Target, subtilisin-chymotrypsin inhibitor-2A from Triticinae: MESGGATAGVGAEKNSWPEVVGLSSEEAKKKIIEHKPDASVHVVPADSFVTMDYNTGRVRVFVDSNDKVTKAPRIG

Starting nanobody, the first template, with both chains numbered sequentially: EVQLVESGGGLVQPGGSLRLSCAASGSIDSIKQMAWYRQAPGKGRELVAGILSSGRTKYADSVKGRFTISRDNAKNTLYLQMNSLRPEDTAVYYCAFGLTSRVTGGLAYYWGQGTLVTVSS

Predicted complex (target, then binder):
């Protein structure tokens, strides 16, 4: 099936958001949803454990104590 | 690319001890977390113990007080000391590293092939 191949986004489908590093969690979520409207965005403290599984519908946003994104969010 | 190799598994009597090691090789960027998982036959993979880059640890309730996770930062090696082993600890044990790429900033997960621990009653 051409679920990815027929759309401009398959080869160019965005899977990370380095541009949101340093932004607030709310602004990061907005930008992520703009590119991936079905994303399950999980805002997570940078000093917490996360499950080591891969989930194509999930984007984790790691934030510091000031609610600033510390690492580029990625699908997974 | 990172490769993880577990060792130290084997057959042990109830009440016995084993020490698992996980050696990481390759380009090790920034470590976020390391963990041991296990999978018993017919069961899902479950967290046993984890350690963050900060040194904070987390243990499954079933292993608290019996298992100790530790690491050697200089050697990129993760350990699991397993004491007072029980038959229900029988499983394949996997190490897992969560690394942050300095190039992309993304979190990538790496898994070992697993080492079998059998606790024979």
């Amino acid at each position: 099936m051409e679920s990815g191949g027929a759309t401009a986004g398959v080869g160019a489908e965005k899977n990370s958001w380095p541009e949101v590093v340093g932004l607030s969690s709310e602004e990061a979520k907005k930008k992520i949803i703009e590119h991936k409207p079905d994303a399950s965005v999980h805002v997570v403290p940078a000093d917490s454990f996360v499950t080591m599984d891969y989930n194509t519908g999930r984007v984790r946003v790691f934030v510091d104590s000031n609610d600033k994104v510390t690492k580029a969010p990625r699908i997974g | 690319e990172v490769q993880l190799v577990e060792s130290g598994g084997g057959l042990v009597q109830p009440g016995g001890s084993l020490r698992l090691s996980c050696a990481a090789s390759g380009s090790i960027d920034s470590i976020k977390q390391m963990a041991w998982y296990r999978q018993a036959p017919g069961k899902g993979r479950e967290l046993v113990a984890g350690i963050l880059s900060s040194g904070r640890t987390k243990y499954a309730d079933s292993v608290k007080g019996r298992f100790t996770i530790s690491r050697d930062n200089a050697k990129n090696t993760l350990y699991l000391q397993m004491n007072s082993l029980r038959p229900e600890d029988t499983a394949v044990y996997y190490c897992a590293f969560g690394l942050t790429s300095r190039v992309t900033g993304g979190l990538a997960y790496y898994w070992g092939q697993g080492t079998l621990v059998t606790v024979s009653s």

Every structure and every binding effect below comes from computation; nothing here has been measured in a laboratory.

## Step 1: p.Gln33Trp + p.Met34Leu + p.Phe97Tyr

Q: Is predicted binding to the target preserved, improved, or reduced following p.Gln33Trp + p.Met34Leu in CDR1 and p.Phe97Tyr in CDR3?

A: Reduced, and by a large margin in the prediction, so the template stays. In the template, Gln33 packs against target loop residues Phe49, Val50 and Met52, and its side chain hydrogen-bonds to the backbone of Val50. Met34 and Phe97 only graze Met52. The variant's pose is too uncertain to read new contacts. Trp33 is bulkier and lacks glutamine's amide, which may be the trouble, but the three mutations can't be separated.

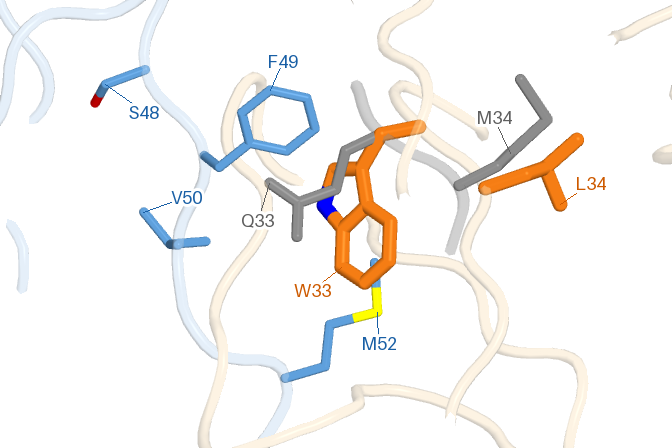
Gln33Trp and Met34Leu laid onto the earlier pose, old side chains gray, new ones orange, and target Ser48, Phe49, Val50 and Met52 blue. These views use one predicted model apiece and draw its polar contacts as dashes; the text follows the consensus of the predictions, so the two can differ.

## Step 2: p.Gly50Leu

Q: Does the p.Gly50Leu variant, changed in CDR2, lose predicted affinity for the target?

A: Yes, a large loss is predicted, and the template is kept. Gly50 sits close to the target's Phe49 but makes only slight contact with it. With leucine, the model no longer settles on a trustworthy arrangement. Probably there is little room for a side chain where glycine had none.

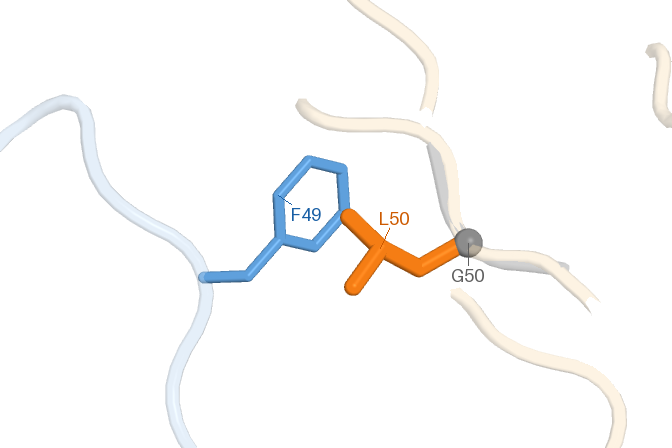
Gly50Leu laid onto the earlier pose, with target Phe49.

## Step 3: p.Ala96Leu

Q: I'm deciding whether to order the p.Ala96Leu variant. Is it predicted to bind the target better or worse than the template?

A: Worse; predicted binding drops, and the template stands. Ala96, in CDR3, packs its small side chain against the target's Met52. No reliable pose emerges for Leu96, so its contacts are unknown. A plausible reading is that the larger side chain crowds a spot that suits alanine.

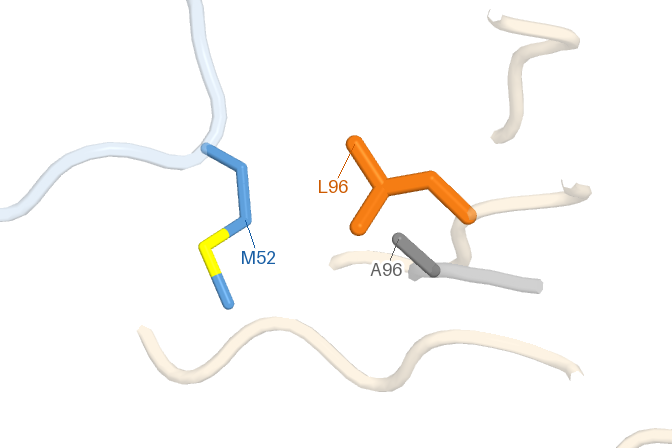
Ala96Leu beside target Met52.

## Step 4: p.Leu52Glu + p.Lys58Pro + p.Thr104Ala

Q: Does the variant with p.Leu52Glu + p.Lys58Pro in CDR2 and p.Thr104Ala in CDR3 still hold onto the target as well as before, according to the prediction?

A: No, it is expected to hold on less well, so the template is unchanged. Leu52 packs on the target's Asp47, Ser48 and Phe49; Lys58 also packs on Phe49; Thr104 lightly touches Arg74. The variant's placement is unreliable. Glu52 would bring a negative charge near the negative Asp47, a likely penalty, though the joint test can't assign blame.

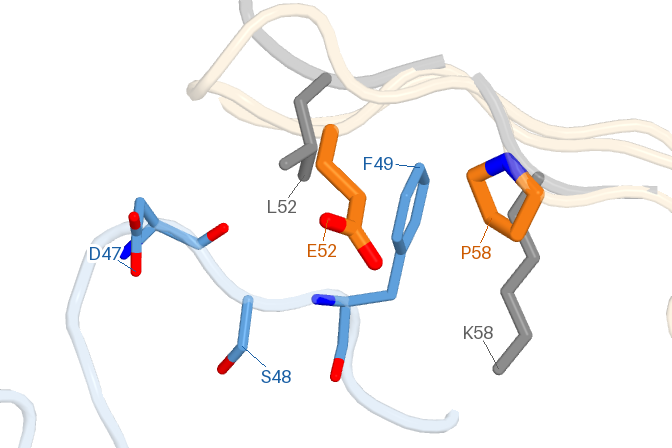
Leu52Glu and Lys58Pro laid onto the earlier pose, with target Asp47, Ser48 and Phe49.

## Step 5: p.Leu107Val

Q: I would like to ask, if you don't mind, whether p.Leu107Val, in CDR3, is bad news for the binder's predicted binding.

A: Yes, it's bad news: binding is predicted to fall, and the template remains. Leu107 packs on Phe62, a target strand residue. Valine is also hydrophobic and only slightly smaller, yet the model can't place this variant with confidence. The known contact doesn't explain why so modest a trim should cost binding.

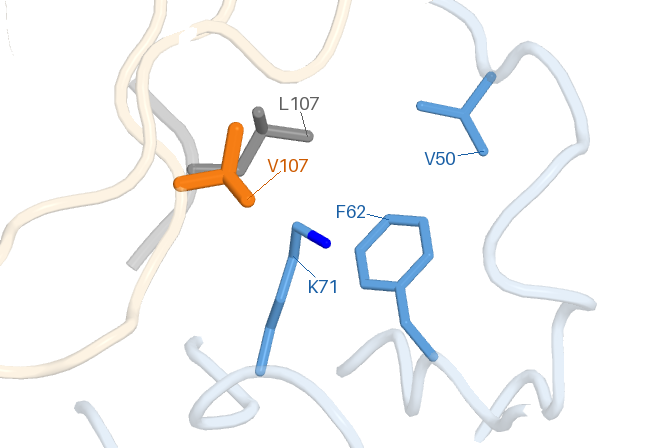
Leu107Val near target Val50, Phe62 and Lys71.

## Step 6: p.Arg56Met

Q: Is predicted binding preserved, improved, or reduced following p.Arg56Met in CDR2?

A: Reduced, by prediction, so the mutation is not carried forward. The positive Arg56 forms a salt bridge with the target's negative Asp47 and hydrogen-bonds to that residue's backbone. The methionine variant has no dependable pose. Methionine has neither the charge nor the hydrogen-bonding ability to replace those interactions, which probably accounts for the drop.

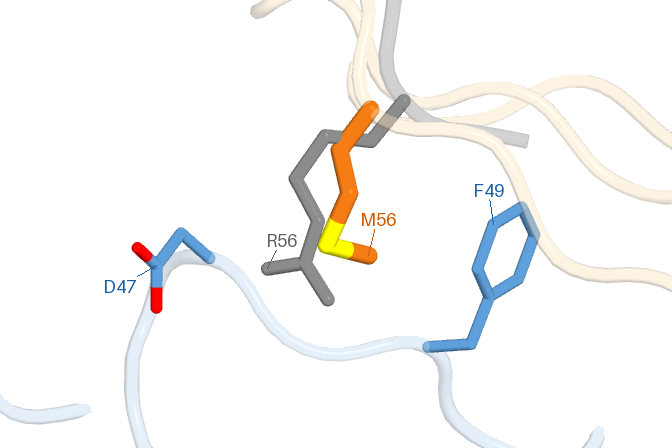
Arg56Met beside target Asp47 and Phe49.

## Step 7: p.Gly98Val

Q: Does the p.Gly98Val variant, changed in CDR3, lose predicted affinity for the target?

A: No, it is predicted to gain affinity, and it becomes the new template. Gly98 makes only marginal contact with the target's Met52, whereas Val98 packs on both Val50 and Met52. The binder's Lys32 and Leu107 also gain packing on Val50, while Gln33 gives up its packing on Met52. The likely benefit is a hydrophobic side chain meeting hydrophobic neighbors.

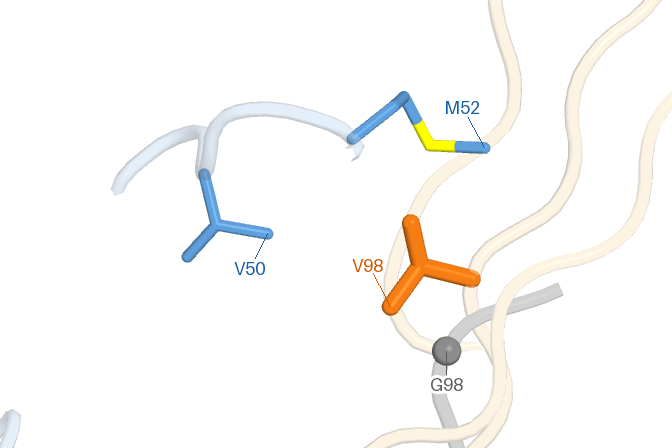
Gly98Val with target Val50 and Met52.

## Step 8: p.Leu52Arg + p.Gly106Arg + p.Tyr109Arg

Q: I'm deciding whether to order the variant with p.Leu52Arg in CDR2 and p.Gly106Arg + p.Tyr109Arg in CDR3. Is it predicted to bind better or worse than the template?

A: Worse, with a large predicted drop; the template stays. Leu52 packs on target Asp47, Ser48 and Phe49. Gly106 skims Arg74. Tyr109 packs on Met52 and hydrogen-bonds to Arg60. The variant's pose can't be trusted. Two of the new arginines would sit near target arginines, so charge repulsion is a reasonable suspicion, but the contributions are not isolated.

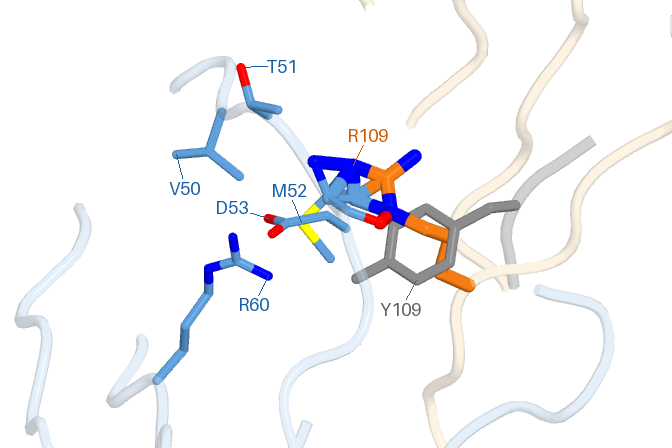
Tyr109Arg near target Val50, Thr51, Met52, Asp53 and Arg60.

## Step 9: p.Lys32Tyr + p.Thr100Glu + p.Gly106Lys

Q: Does the variant with p.Lys32Tyr in CDR1 and p.Thr100Glu + p.Gly106Lys in CDR3 still hold onto the target as well as before, in the prediction?

A: Yes, and even better, so all three mutations enter the template. Lys32 hydrogen-bonds to the backbone of target Ser48 and packs on Val50 and Phe62. Tyr32 keeps the Ser48 bond, adds one to the backbone of Ala46 and still packs on Val50, but loses Phe62. At position 100, a slight touch on Lys71 becomes a salt bridge; at 106, a slight touch on Arg74 becomes packing. The opposite charges of Glu100 and Lys71 probably help, though the gain belongs to the trio.

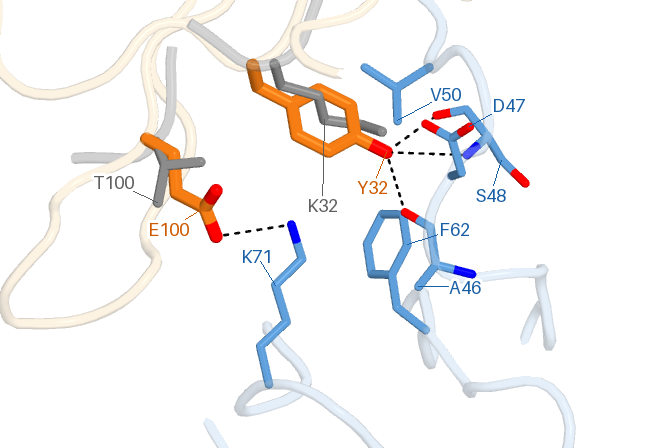
Lys32Tyr and Thr100Glu with target Ala46, Asp47, Ser48, Val50, Phe62 and Lys71.

## Step 10: p.Tyr109His

Q: I would like to ask, if you don't mind, whether p.Tyr109His, in CDR3, is bad news for predicted binding.

A: No, it's neither good nor bad by prediction, and the template is retained. Tyr109 packs on target Met52 and hydrogen-bonds to Arg60. His109 keeps Met52 and adds Tyr54, but loses the Arg60 bond. Elsewhere, the binder's Tyr32 trades Val50 for Phe62 and Lys71, and Arg56 gains packing on Phe49. These gains may offset the lost bond.

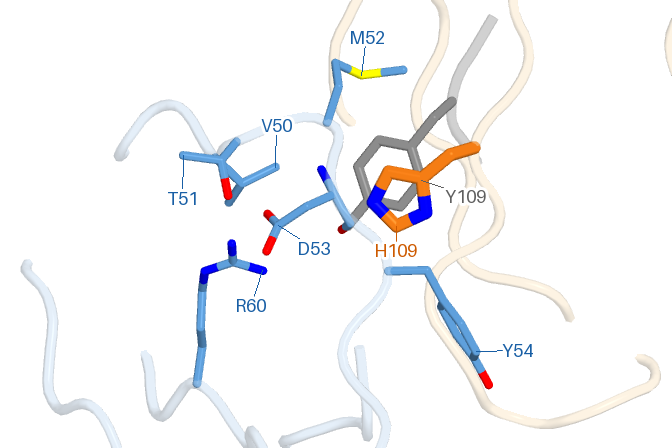
Tyr109His near target Val50, Thr51, Met52, Asp53, Tyr54 and Arg60.

## Step 11: p.Gln33Val

Q: Is predicted binding preserved, improved, or reduced following p.Gln33Val in CDR1?

A: Reduced, with a large predicted loss; the template stays. Gln33 now packs on target Phe49 and hydrogen-bonds through its side chain to the backbone of Val50. The valine variant yields no reliable pose. Valine's side chain can't form that hydrogen bond, a likely reason for the loss, here with a single mutation.

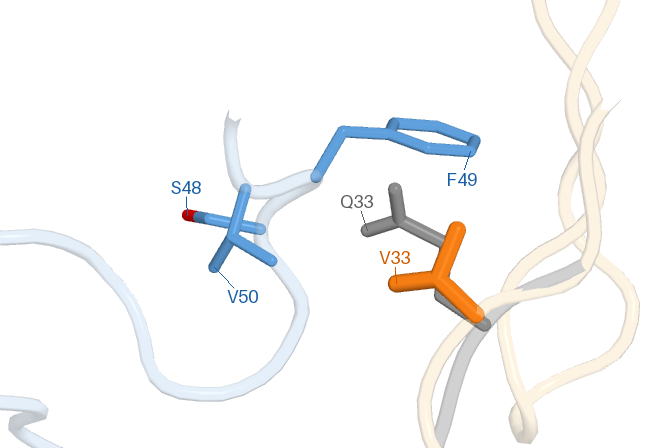
Gln33Val laid onto the earlier pose, with target Ser48, Phe49 and Val50.

## Step 12: p.Leu52Trp

Q: Does the p.Leu52Trp variant, changed in CDR2, lose predicted affinity for the target?

A: Yes, much of it is predicted to go, so the template is unchanged. The contacts alone would not suggest this. Trp52 keeps leucine's packing on target Asp47, Ser48 and Phe49 and adds a hydrogen bond to the backbone of Asp47. The binder's Ala35 and Leu47 even gain packing on Phe49. Something the contacts don't show must outweigh these additions.

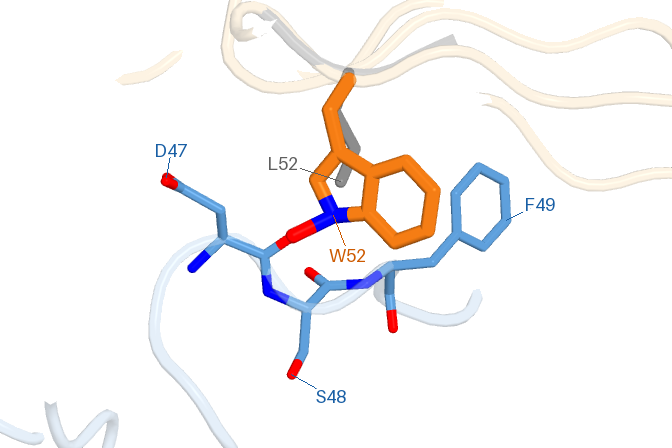
Leu52Trp with target Asp47, Ser48 and Phe49.

## Step 13: p.Gln33Leu + p.Ser54Leu + p.Gly105His

Q: I'm deciding whether to order the variant with p.Gln33Leu in CDR1, p.Ser54Leu in CDR2 and p.Gly105His in CDR3. Is it predicted to bind better or worse than the template?

A: Worse, by a large predicted margin; the template stays. Gln33 packs on target Phe49 and hydrogen-bonds to the backbone of Val50, Ser54 hydrogen-bonds to Asp47, and Gly105 just reaches Arg74. The variant's pose is unresolved. Leucine can't replace either side-chain hydrogen bond, which probably hurts, though the share of each mutation is unknown.

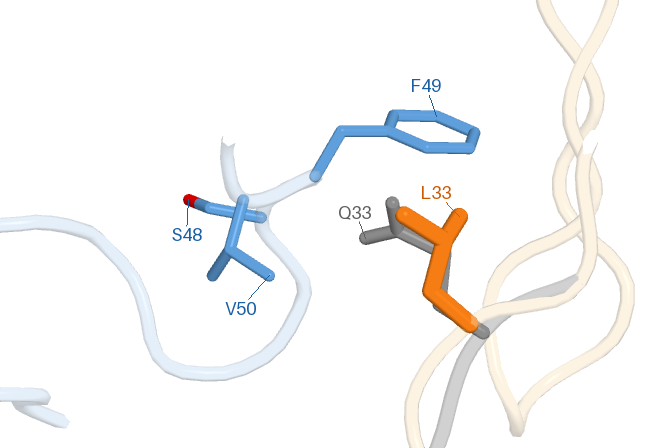
Gln33Leu laid onto the earlier pose, with target Ser48, Phe49 and Val50.

## Step 14: p.Arg56Asn

Q: Does the p.Arg56Asn variant, changed in CDR2, still hold onto the target as well as before, by prediction?

A: Yes, just about as well, but the template is kept. Arg56 has a salt bridge with target Asp47 and a hydrogen bond to its backbone. Asn56 loses the charge pairing but still hydrogen-bonds to Asp47, and the binder's Tyr109 gains packing on Asp53. Retaining a polar link to Asp47 may be what matters here.

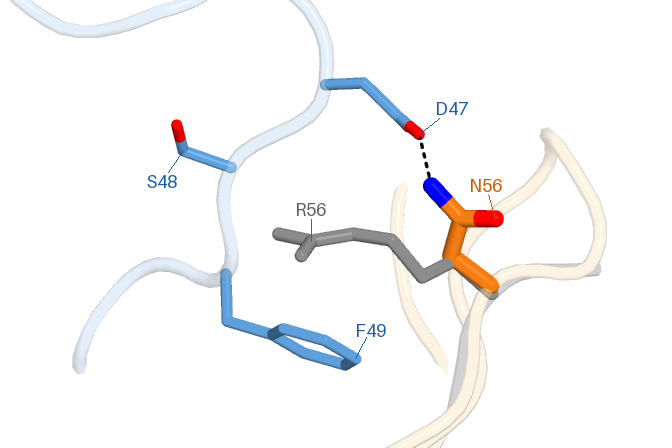
Arg56Asn with target Asp47, Ser48 and Phe49.

## Step 15: p.Gly105Asn

Q: I would like to ask, if you don't mind, whether p.Gly105Asn, in CDR3, is bad news for predicted binding.

A: No, it's good news: binding is predicted to improve, and Asn105 joins the template. Gly105 has only a faint contact with target Arg74. Asn105 packs on the target's Asn15, and its backbone hydrogen-bonds to Arg74. Tyr32 also gains packing on Phe62 and Lys71, and Arg56 on Asp47. The added side chain probably helps by reaching a loop residue that glycine could not.

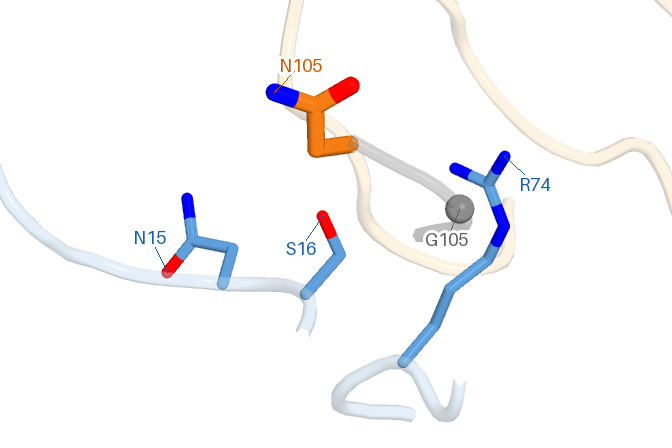
Gly105Asn, the old binder laid onto the new pose, with target Asn15, Ser16 and Arg74.

## Step 16: p.Leu107Glu

Q: Is predicted binding preserved, improved, or reduced following p.Leu107Glu in CDR3?

A: Preserved, by prediction, and the template stays as it is. In this template, Leu107 packs on target Arg74 and Gly76 and shares a backbone-to-backbone hydrogen bond with Ile75. Glu107 keeps all of that and adds a salt bridge with Lys71. The extra charge pairing brings no predicted gain, and the contacts don't say why.

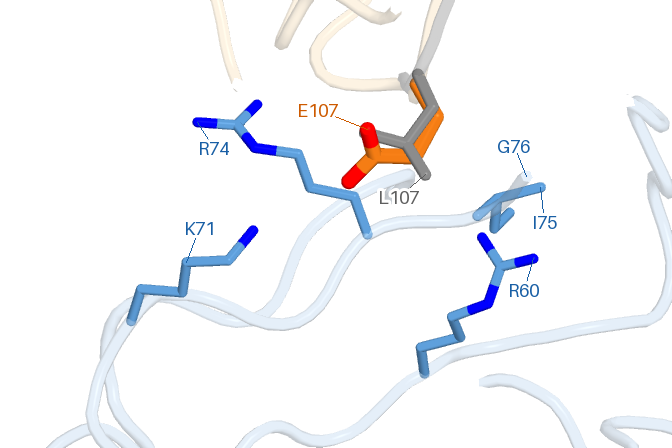
Leu107Glu near target Arg60, Lys71, Arg74, Ile75 and Gly76.

## Step 17: p.Leu107Ala

Q: Does the p.Leu107Ala variant lose predicted affinity for the target?

A: No, affinity is predicted to be about the same, and the template is not replaced. Ala107 keeps the backbone-to-backbone hydrogen bond with target Ile75 and the packing on Gly76, but gives up Arg74. The surviving backbone bond may explain why a smaller side chain is tolerated.

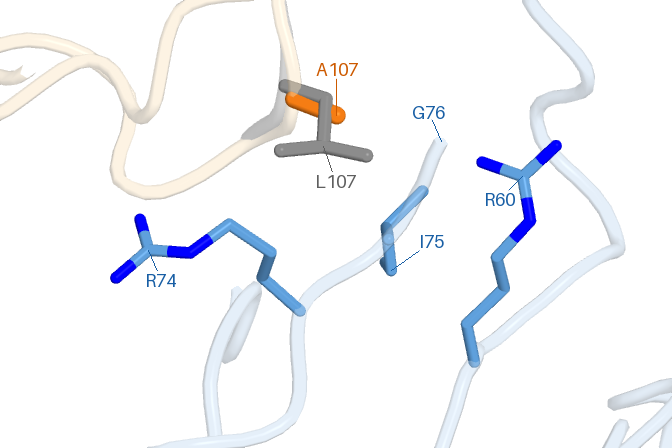
Leu107Ala near target Arg60, Arg74, Ile75 and Gly76.

## Step 18: p.Asn105Gly + p.Lys106Pro + p.Ala108Asn

Q: I'm deciding whether to order the p.Asn105Gly + p.Lys106Pro + p.Ala108Asn variant, all in CDR3. Is it predicted to bind better or worse than the template?

A: Worse, with a large predicted drop, so the template stands. Asn105 loses its packing on target Asn15 when it becomes glycine, though the backbone bond to Arg74 survives. Lys106 packs on Asn15 and Ile75 and hydrogen-bonds to Tyr54; Pro106 merely brushes the area. Position 108 has no steady target contact either way. Thr104 also loses its backbone bond to Asn15, and Leu107 and Tyr109 their packing on Gly76. Proline lacks lysine's polar side chain, a probable part of the loss, but the mutations act together.

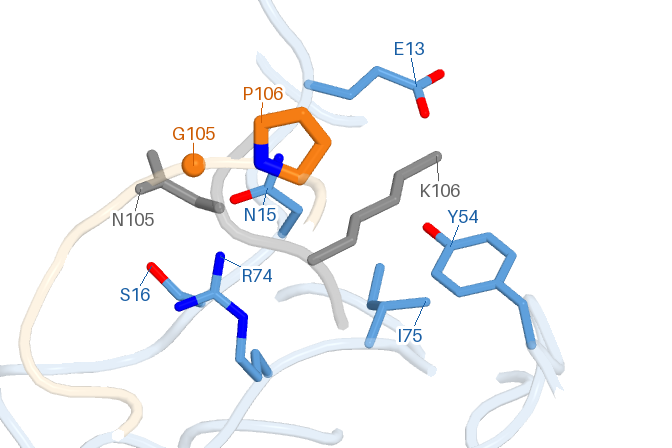
Asn105Gly and Lys106Pro near target Glu13, Asn15, Ser16, Tyr54, Arg74 and Ile75.

## What this target wants from a binder

The best design overall is the template from step 15, predicted to bind far better than the start. It carries p.Lys32Tyr, p.Gly98Val, p.Thr100Glu, p.Gly105Asn and p.Gly106Lys: EVQLVESGGGLVQPGGSLRLSCAASGSIDSIYQMAWYRQAPGKGRELVAGILSSGRTKYADSVKGRFTISRDNAKNTLYLQMNSLRPEDTAVYYCAFVLESRVTNKLAYYWGQGTLVTVSS

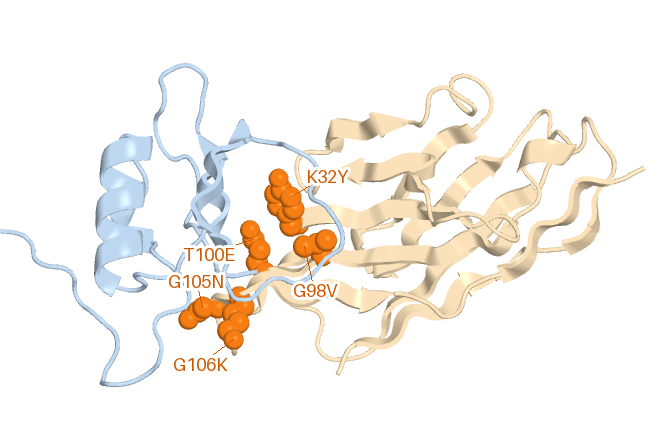
The whole final complex, target pale blue and binder pale orange, with side chains that differ from the start as orange spheres.

The predictions favor a binder that covers the target's loop from Asp47 to Tyr54 and also reaches Asn15 and the stretch from Lys71 to Gly76. At position 33 they favor glutamine, which both packs and hydrogen-bonds; tryptophan, valine and leucine all accompany large losses, with valine tested alone. At 52 they favor leucine: tryptophan alone fares much worse, and glutamate and arginine appear only in losing combinations. Position 56 seems to need a polar partner for Asp47, since asparagine holds up and methionine does not.

Small residues suit positions 50 and 96, where leucine is predicted to hurt. Position 98 instead rewards valine, against Val50 and Met52, and 105 rewards asparagine, near Asn15. Tyr32, Glu100 and Lys106 arrive together, so their separate worth is unproven, though Glu100 matches the positive Lys71. Position 109 accepts tyrosine or histidine; arginine there was tried only in a losing group. Position 107 tolerates glutamate or alanine in the later template, but valine did poorly in the starting one, so its lesson depends on context.

What to avoid, on these predictions, is bulk in tight spots, loss of the polar links to Val50 and Asp47, and, more tentatively, positive charge facing the target's arginines. Added contacts alone do not guarantee a better prediction, as Trp52 shows.